# Designing a nanobody against a flavohemoprotein FAD-binding domain

The target is the FR-type FAD-binding domain of flavohemoprotein from Photorhabdus laumondii subsp. laumondii.

Target sequence: RGLRPFRINRKEVKSEVICSFEFAPQDGGKVMDYKPGQYLSIYLQDDSFANREIRQYSLTAAPNGSSYRIAIKREPQGIVSNHMHDKMQEGDTVWLTAPRGDFFLD

Starting nanobody, numbered sequentially along the chain: QVQLVESGGGLVQVGGSLRLSCVVSGSVDNLPILGWYRQAPGKRREMVADILESGITNYAGSVKGRFTISRDNAKKTSYLQMNNVKPEDTGVYYCRLDNLRQYWGQGTQVTVSS

In silico complex, binder last:
């Protein structure tokens, strides 16, 4: 399961507690197709974290072959959610896995 | 232990050129992404350019066509060639390695004078 670097193409504040993020592959290539209910894993490491953090977020836009979109709710005391809201900006790199989910096991 | 050391900063006249270098040293397995960020006083640190191990480059719109990033994988070094510099290019330039973990250099000052 490979991690692939993505660039934050767009960061959009939707509300006091919701930000939408669009990610495109940093290598300029295409992204894997996905199905409703699937999610991305975000891997983050930063000096302010004790450990590497991994979180899953549901994909919020239809497949388009070139980017992914998610929405992140700020959680009280949430390490990743607050970091994404407060520190990450357009142009920054995030490391993502391909979309996954238990869709096929239903 | 990983260290990133920038060099080449200084004073440069508007329209002039400057070349920054960053050497990565220490115990690191690979250098998938080398990059340069900058920070002007009172502003957020912003991406300037980065280059993947494959040679693919990305640039901030404000520097595209004027700056060129390159790398020498054998020397674990990235370079930022800054041409036709403008006053808004003034700031501290930080070298960055991202291999899932982010490593930063200490920064080198670039001052564009008229």
């Amino acid at each position: 399961r490979g991690l692939r670097p993505f660039r934050i193409n767009r960061k959009e504040v939707k509300s006091e507690v919701i930000c939408s993020f669009e990610f495109a592959p940093q290598d300029g290539g295409k992204v894997m197709d996905y199905k409703p209910g699937q999610y991305l894993s975000i891997y983050l490491q930063d000096d302010s974290f004790a450990n590497r953090e991994i979180r899953q977020y549901s994909l919020t836009a239809a497949p388009n072959g070139s980017s992914y979109r998610i929405a992140i709710k700020r959680e009280p005391q949430g390490i990743v959610s607050n970091h994404m809201h407060d520190k990450m900006q357009e142009g920054d790199t995030v490391w993502l896995t391909a979309p996954r989910g238990d869709f096929f096991l239903d | 232990q990983v260290q990133l050391v920038e060099s080449g900063g200084g004073l440069v006249q508007v329209g002039g050129s400057l070349r920054l270098s960053c050497v990565v040293s220490g115990s690191v397995d690979n250098l998938p992404i080398l990059g340069w960020y900058r920070q002007a006083p009172g502003k957020r640190r912003e991406m300037v350019a980065d280059i993947l191990e494959s040679g693919i480059t990305n640039y901030a719109g404000s520097v595209k066509g004027r700056f060129t990033i390159s790398r020498d994988n054998a020397k674990k070094t990235s370079y930022l060639q800054m041409n036709n510099v403008k006053p808004e290019d003034t700031g501290v330039y930080y070298c960055r390695l991202d291999n899932l973990r982010q490593y930063w250099g200490q920064g080198t000052q670039v001052t564009v004078s008229s």

All structures and binding effects described here are computed, not measured.

## The CDR loops and the surface around target W95

Problem: What happens when the binder takes I33Y in CDR1 and L52G in CDR2?

Solution: The variant ranks far worse, with no dependable placement on the target. Binder I33 lay against target P5 and W95, and binder L52 against target Q26 and D27. Tyrosine may crowd one site, or glycine may empty the other.

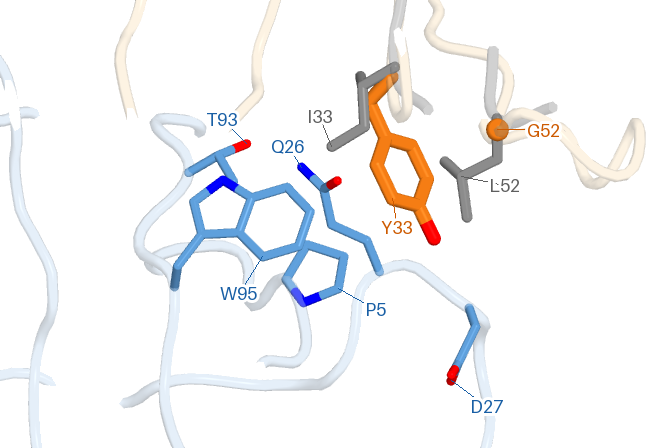
I33Y and L52G near target P5, Q26, D27 and W95, with old side chains gray, new ones orange and target residues blue. These views use one predicted model apiece and draw its polar contacts as dashes; the text counts only contacts that most of the models share.

Problem: How does P32Y in CDR1 fare alongside R96G in CDR3?

Solution: The predicted effect is strongly negative, and the docking becomes uncertain. Binder P32 rested on target W95, while binder R96 only grazed target T93. Losing proline's compact, rigid ring is one possible cause, and added flexibility from glycine is another.

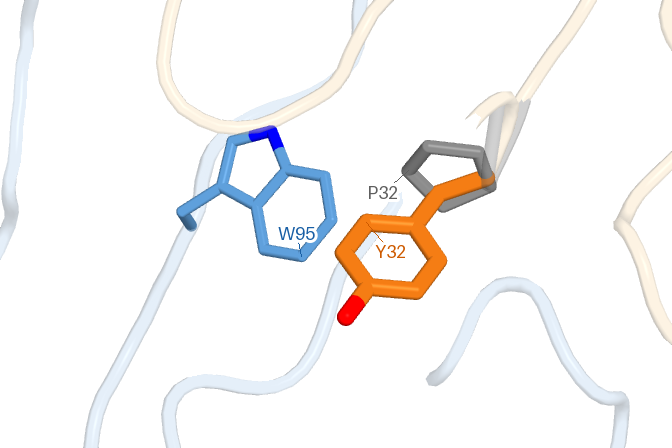
P32Y beside target W95, overlaid on the earlier design's pose.

Problem: What about two small hydroxyl side chains, I33T in CDR1 and D50S in CDR2?

Solution: The modelled interface deteriorates sharply and loses its defined arrangement. Binder D50 formed a salt bridge with target R7 and a hydrogen bond with target Q26. Serine lacks that charge, and threonine offers target P5 and W95 less nonpolar surface. Either could matter.

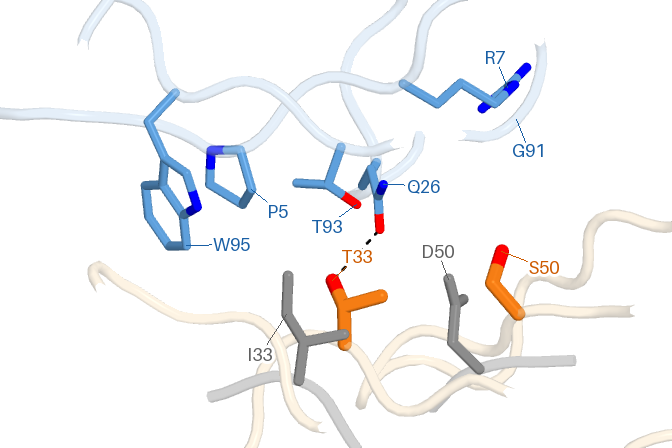
I33T and D50S with target P5, R7, Q26 and W95.

Problem: Where do L52Y and I56K, both in CDR2, leave the design?

Solution: It ranks far worse and cannot be placed reliably. Both original side chains leaned on the target loop carrying Q26 and D27, which may lack room for these larger replacements.

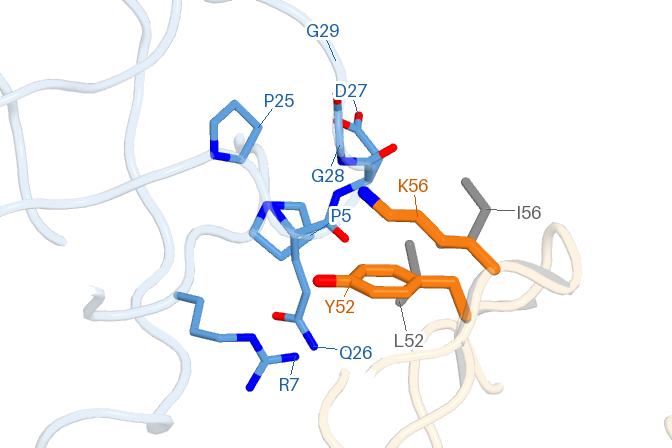
L52Y and I56K near target Q26 and D27, overlaid on the earlier design's pose.

Problem: What does R101L in CDR3 do alone?

Solution: The nanobody is predicted to bind much worse, without a settled pose. Binder R101 lay along target Q45 and made a salt bridge with target D47. Leucine probably suits this polar patch poorly.

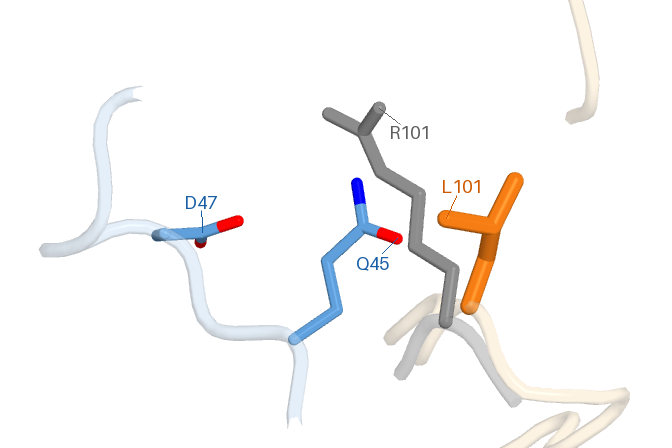
R101L beside target Q45 and D47.

Problem: How do L52F in CDR2 and L100K in CDR3 perform together?

Solution: They rank far worse, leaving the complex ill defined. Binder L100 nestled among target L3, Y43, R52 and W95. Lysine would bring a positive charge into a largely nonpolar site beside an arginine, though the phenylalanine could also be responsible.

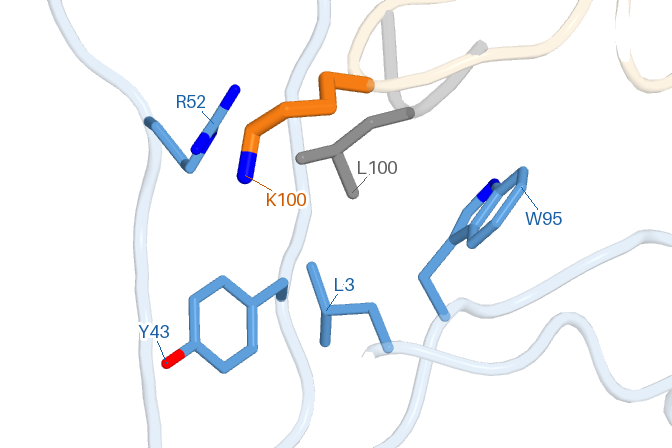
L100K among target L3, Y43, R52 and W95, overlaid on the earlier design's pose.

Problem: What follows from the single CDR2 swap I56R?

Solution: The predicted effect is heavily negative, and no trustworthy pose emerges. Binder I56 touched target D27, so arginine might seem a natural partner. Evidently a nearby opposite charge is not enough, perhaps because the long side chain fits badly.

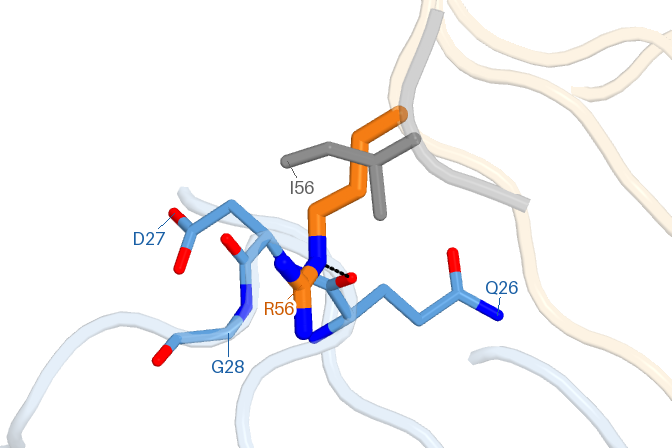
I56R near target Q26, D27 and G28.

Problem: What if two aspartates change, through D50P in CDR2 and D98L in CDR3?

Solution: The design ranks much worse, and its position on the target is unclear. Neither replacement can make the original side-chain bonds, from binder D50 to target R7 and Q26, and from binder D98 to target W95. Proline may also distort the backbone.

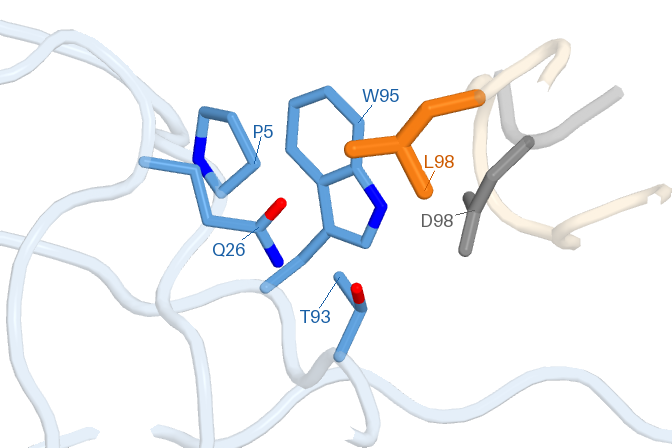
D98L with target P5, Q26, T93 and W95.

Problem: How does the binder respond to I56V in CDR2 with L100I in CDR3?

Solution: The modelled interface improves, and both swaps enter the working design. Binder V56 still meets target D27, and binder I100 still meets target L3, Y43, R52 and W95. The partners are the same, so the contacts do not explain the gain.

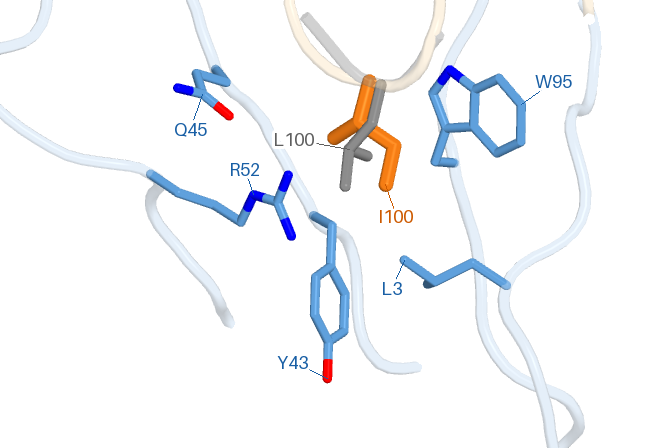
L100I among target L3, Y43, R52 and W95.

Problem: What comes of I100G and R101P, neighbours in CDR3?

Solution: The variant ranks far below the working design, with no convincing docking. Glycine removes the side chain set against target W95 and Y43. Proline constrains the loop and replaces binder R101, which at this stage contacts target Q45 without the D47 salt bridge.

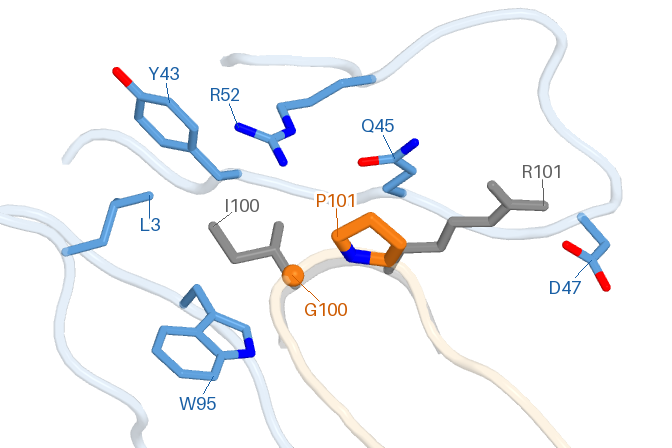
I100G and R101P near target Y43, Q45 and W95, overlaid on the earlier design's pose.

Problem: What is the effect of two CDR3 lysines, R96K and Q102K?

Solution: The predicted effect is positive, and both are carried forward. Binder K96 has no lasting target contact, while binder K102 brushes target T93 and W95 as well as Q45, which the glutamine already reached. Such faint contacts leave the gain unexplained.

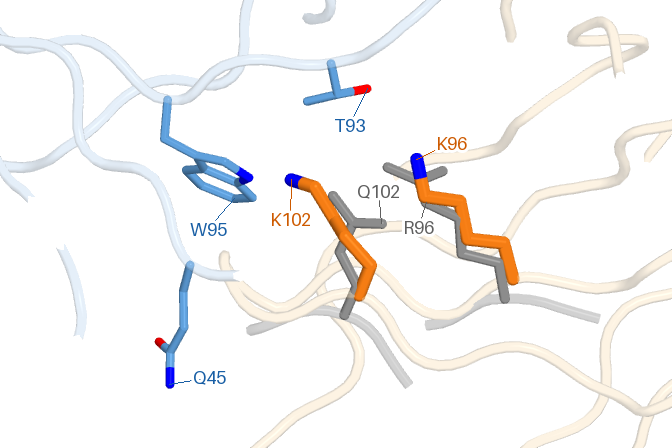
Q102K and R96K near target Q45, T93 and W95.

## The target's Q26 loop and the Q45 side of the interface

Problem: How does L52N in CDR2 compare with the working design?

Solution: It is predicted to bind better and is kept. Leucine only rested against target Q26 and D27, whereas binder N52 hydrogen-bonds to Q26, probably a better match for this polar loop.

Other contacts shift too. Binder I33 trades target W95 for Q26, the backbone of binder V56 bonds to target Q26, and binder framework residue R44 bonds to the backbone of target K87.

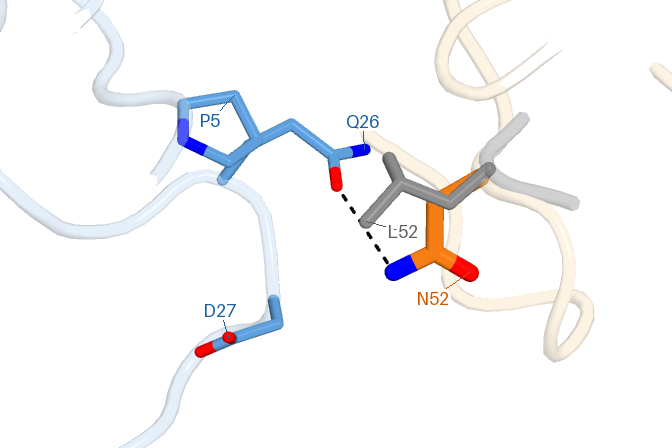
L52N with target P5, Q26 and D27.

Problem: What does I100T in CDR3 change?

Solution: The design ranks worse. Binder I100 now touches target Y43, R52 and W95, and threonine keeps only W95. It is branched like isoleucine, but seems too small and polar to span the site.

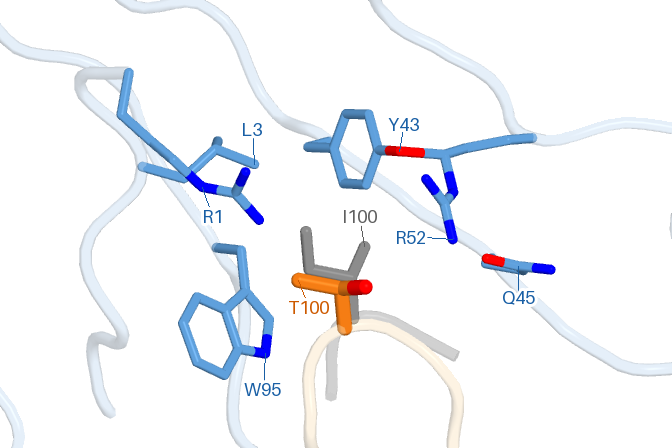
I100T among target L3, Y43, R52 and W95.

Problem: How does N58K in CDR2 turn out?

Solution: The modelled interface deteriorates. Binder N58 hydrogen-bonded to target R7 and the Q26 backbone, while lysine merely lies against R7, a like charge. Binder R44 and V56 also lose their bonds to target K87 and Q26. Gains elsewhere, including salt bridges from binder D50 to target R7 and binder R101 to target D47, apparently do not compensate.

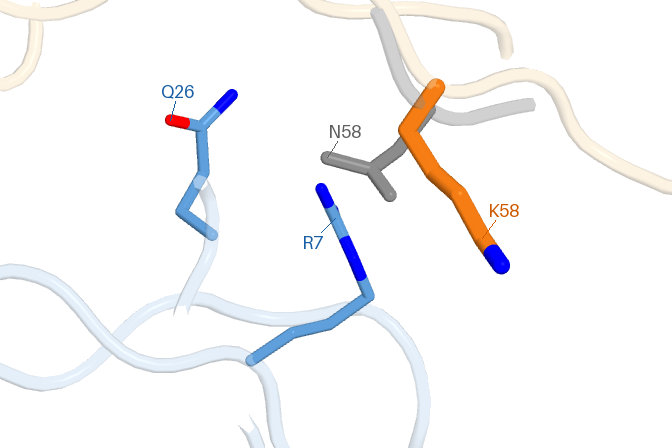
N58K beside target R7 and Q26.

Problem: What happens with K102T in CDR3?

Solution: The predicted effect is negative. Binder K102 skimmed target Q45, D47 and T93, and threonine reaches only Q45. Lysine's length or charge may help here, although the contacts are weak evidence. Binder R101 regains its salt bridge with target D47, again without an overall benefit.

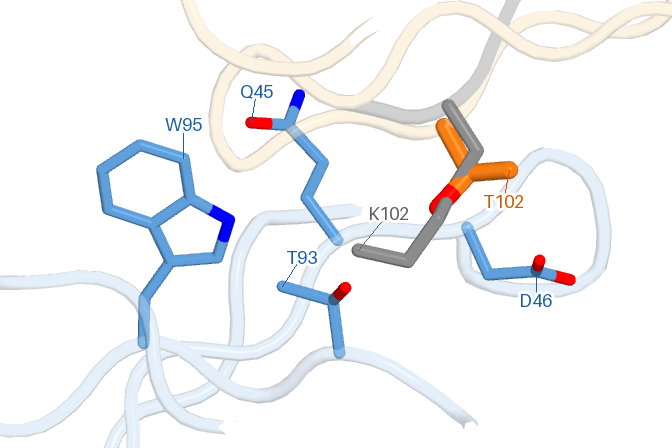
K102T near target Q45, T93 and W95.

Problem: Where does N52K in CDR2 rank?

Solution: It ranks far worse, and the pose is no longer credible. The asparagine that bonded to target Q26 gives way to a long, charged chain. Together with the earlier trials, this suggests a site that prefers a modestly sized, neutral residue.

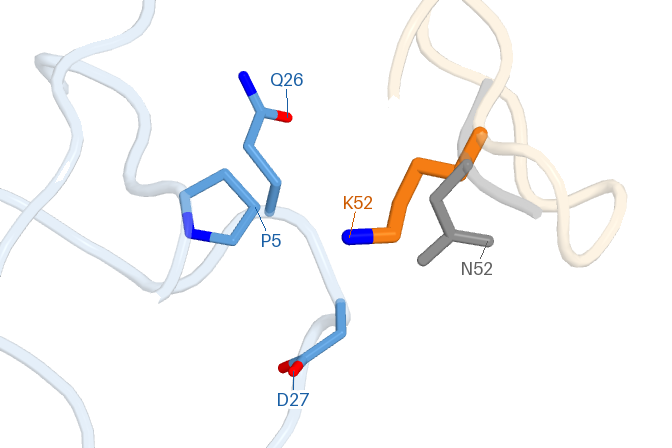
N52K with target P5, Q26 and D27.

Problem: What results from V56H in CDR2 together with R101K in CDR3?

Solution: The ranking is about the same, so the working design stays. Binder H56 retains valine's contacts and adds hydrogen bonds to the backbone of target Q26 and D27. Binder K101 meets target Q45 as arginine did. The extra bonds bring no net gain in this pairing.

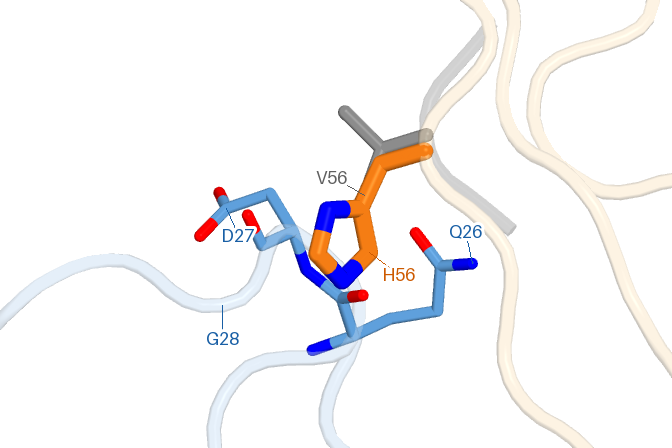
V56H beside target Q26, D27 and G28.

Problem: What does V56I, restoring the original CDR2 residue, do?

Solution: Predicted binding is essentially unchanged, and valine remains. Either residue touches target D27 and bonds through its backbone to target Q26. This hints that L100I drove the earlier paired gain, although other positions have changed since.

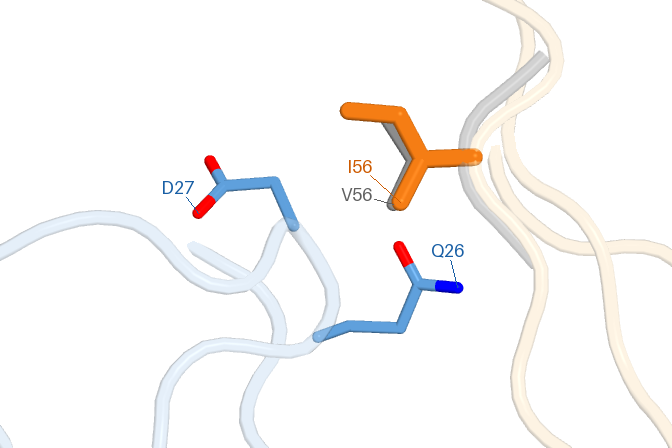
V56I beside target Q26 and D27.

## The whole interface

The best design carries L52N, I56V, R96K, L100I and Q102K. It ranks far better than the start, and its interface is predicted with confidence.

Final sequence: QVQLVESGGGLVQVGGSLRLSCVVSGSVDNLPILGWYRQAPGKRREMVADINESGVTNYAGSVKGRFTISRDNAKKTSYLQMNNVKPEDTGVYYCKLDNIRKYWGQGTQVTVSS

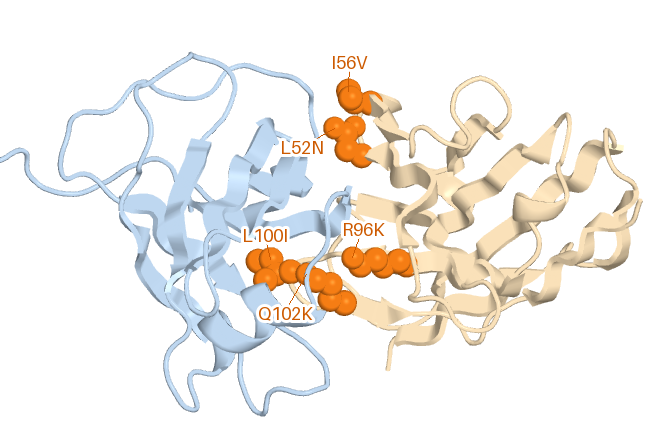
The final complex, with the target pale blue, the binder pale orange and side chains that differ from the start as orange spheres.

Around target W95, the predictions favor compact nonpolar packing, with binder P32 on the tryptophan and binder I100 spanning target Y43, R52 and W95. Binder D98 adds a hydrogen bond to W95, and binder I33 covers target P5 and Q26. Positions 32, 33, 50 and 98 changed only in pairs, so their individual needs are less certain.

At target Q26 and R7, the predictions favor short hydrogen-bonding side chains: binder D50, N52 and N58. Binder position 56 accepts valine or isoleucine, and apparently histidine.

Near target Q45, long positive side chains are favored at binder positions 101 and 102, though a salt bridge to target D47 appears optional. The binder framework, never varied, also contributes: Y37 bonds to target D92, R44 to the D86 and K87 backbone, and R45 through its backbone to Q89, while M47 rests on G91.

The predictions argue against long positive side chains at binder positions 52, 56 and 58, a small polar residue at 100, leucine at 101 and threonine at 102.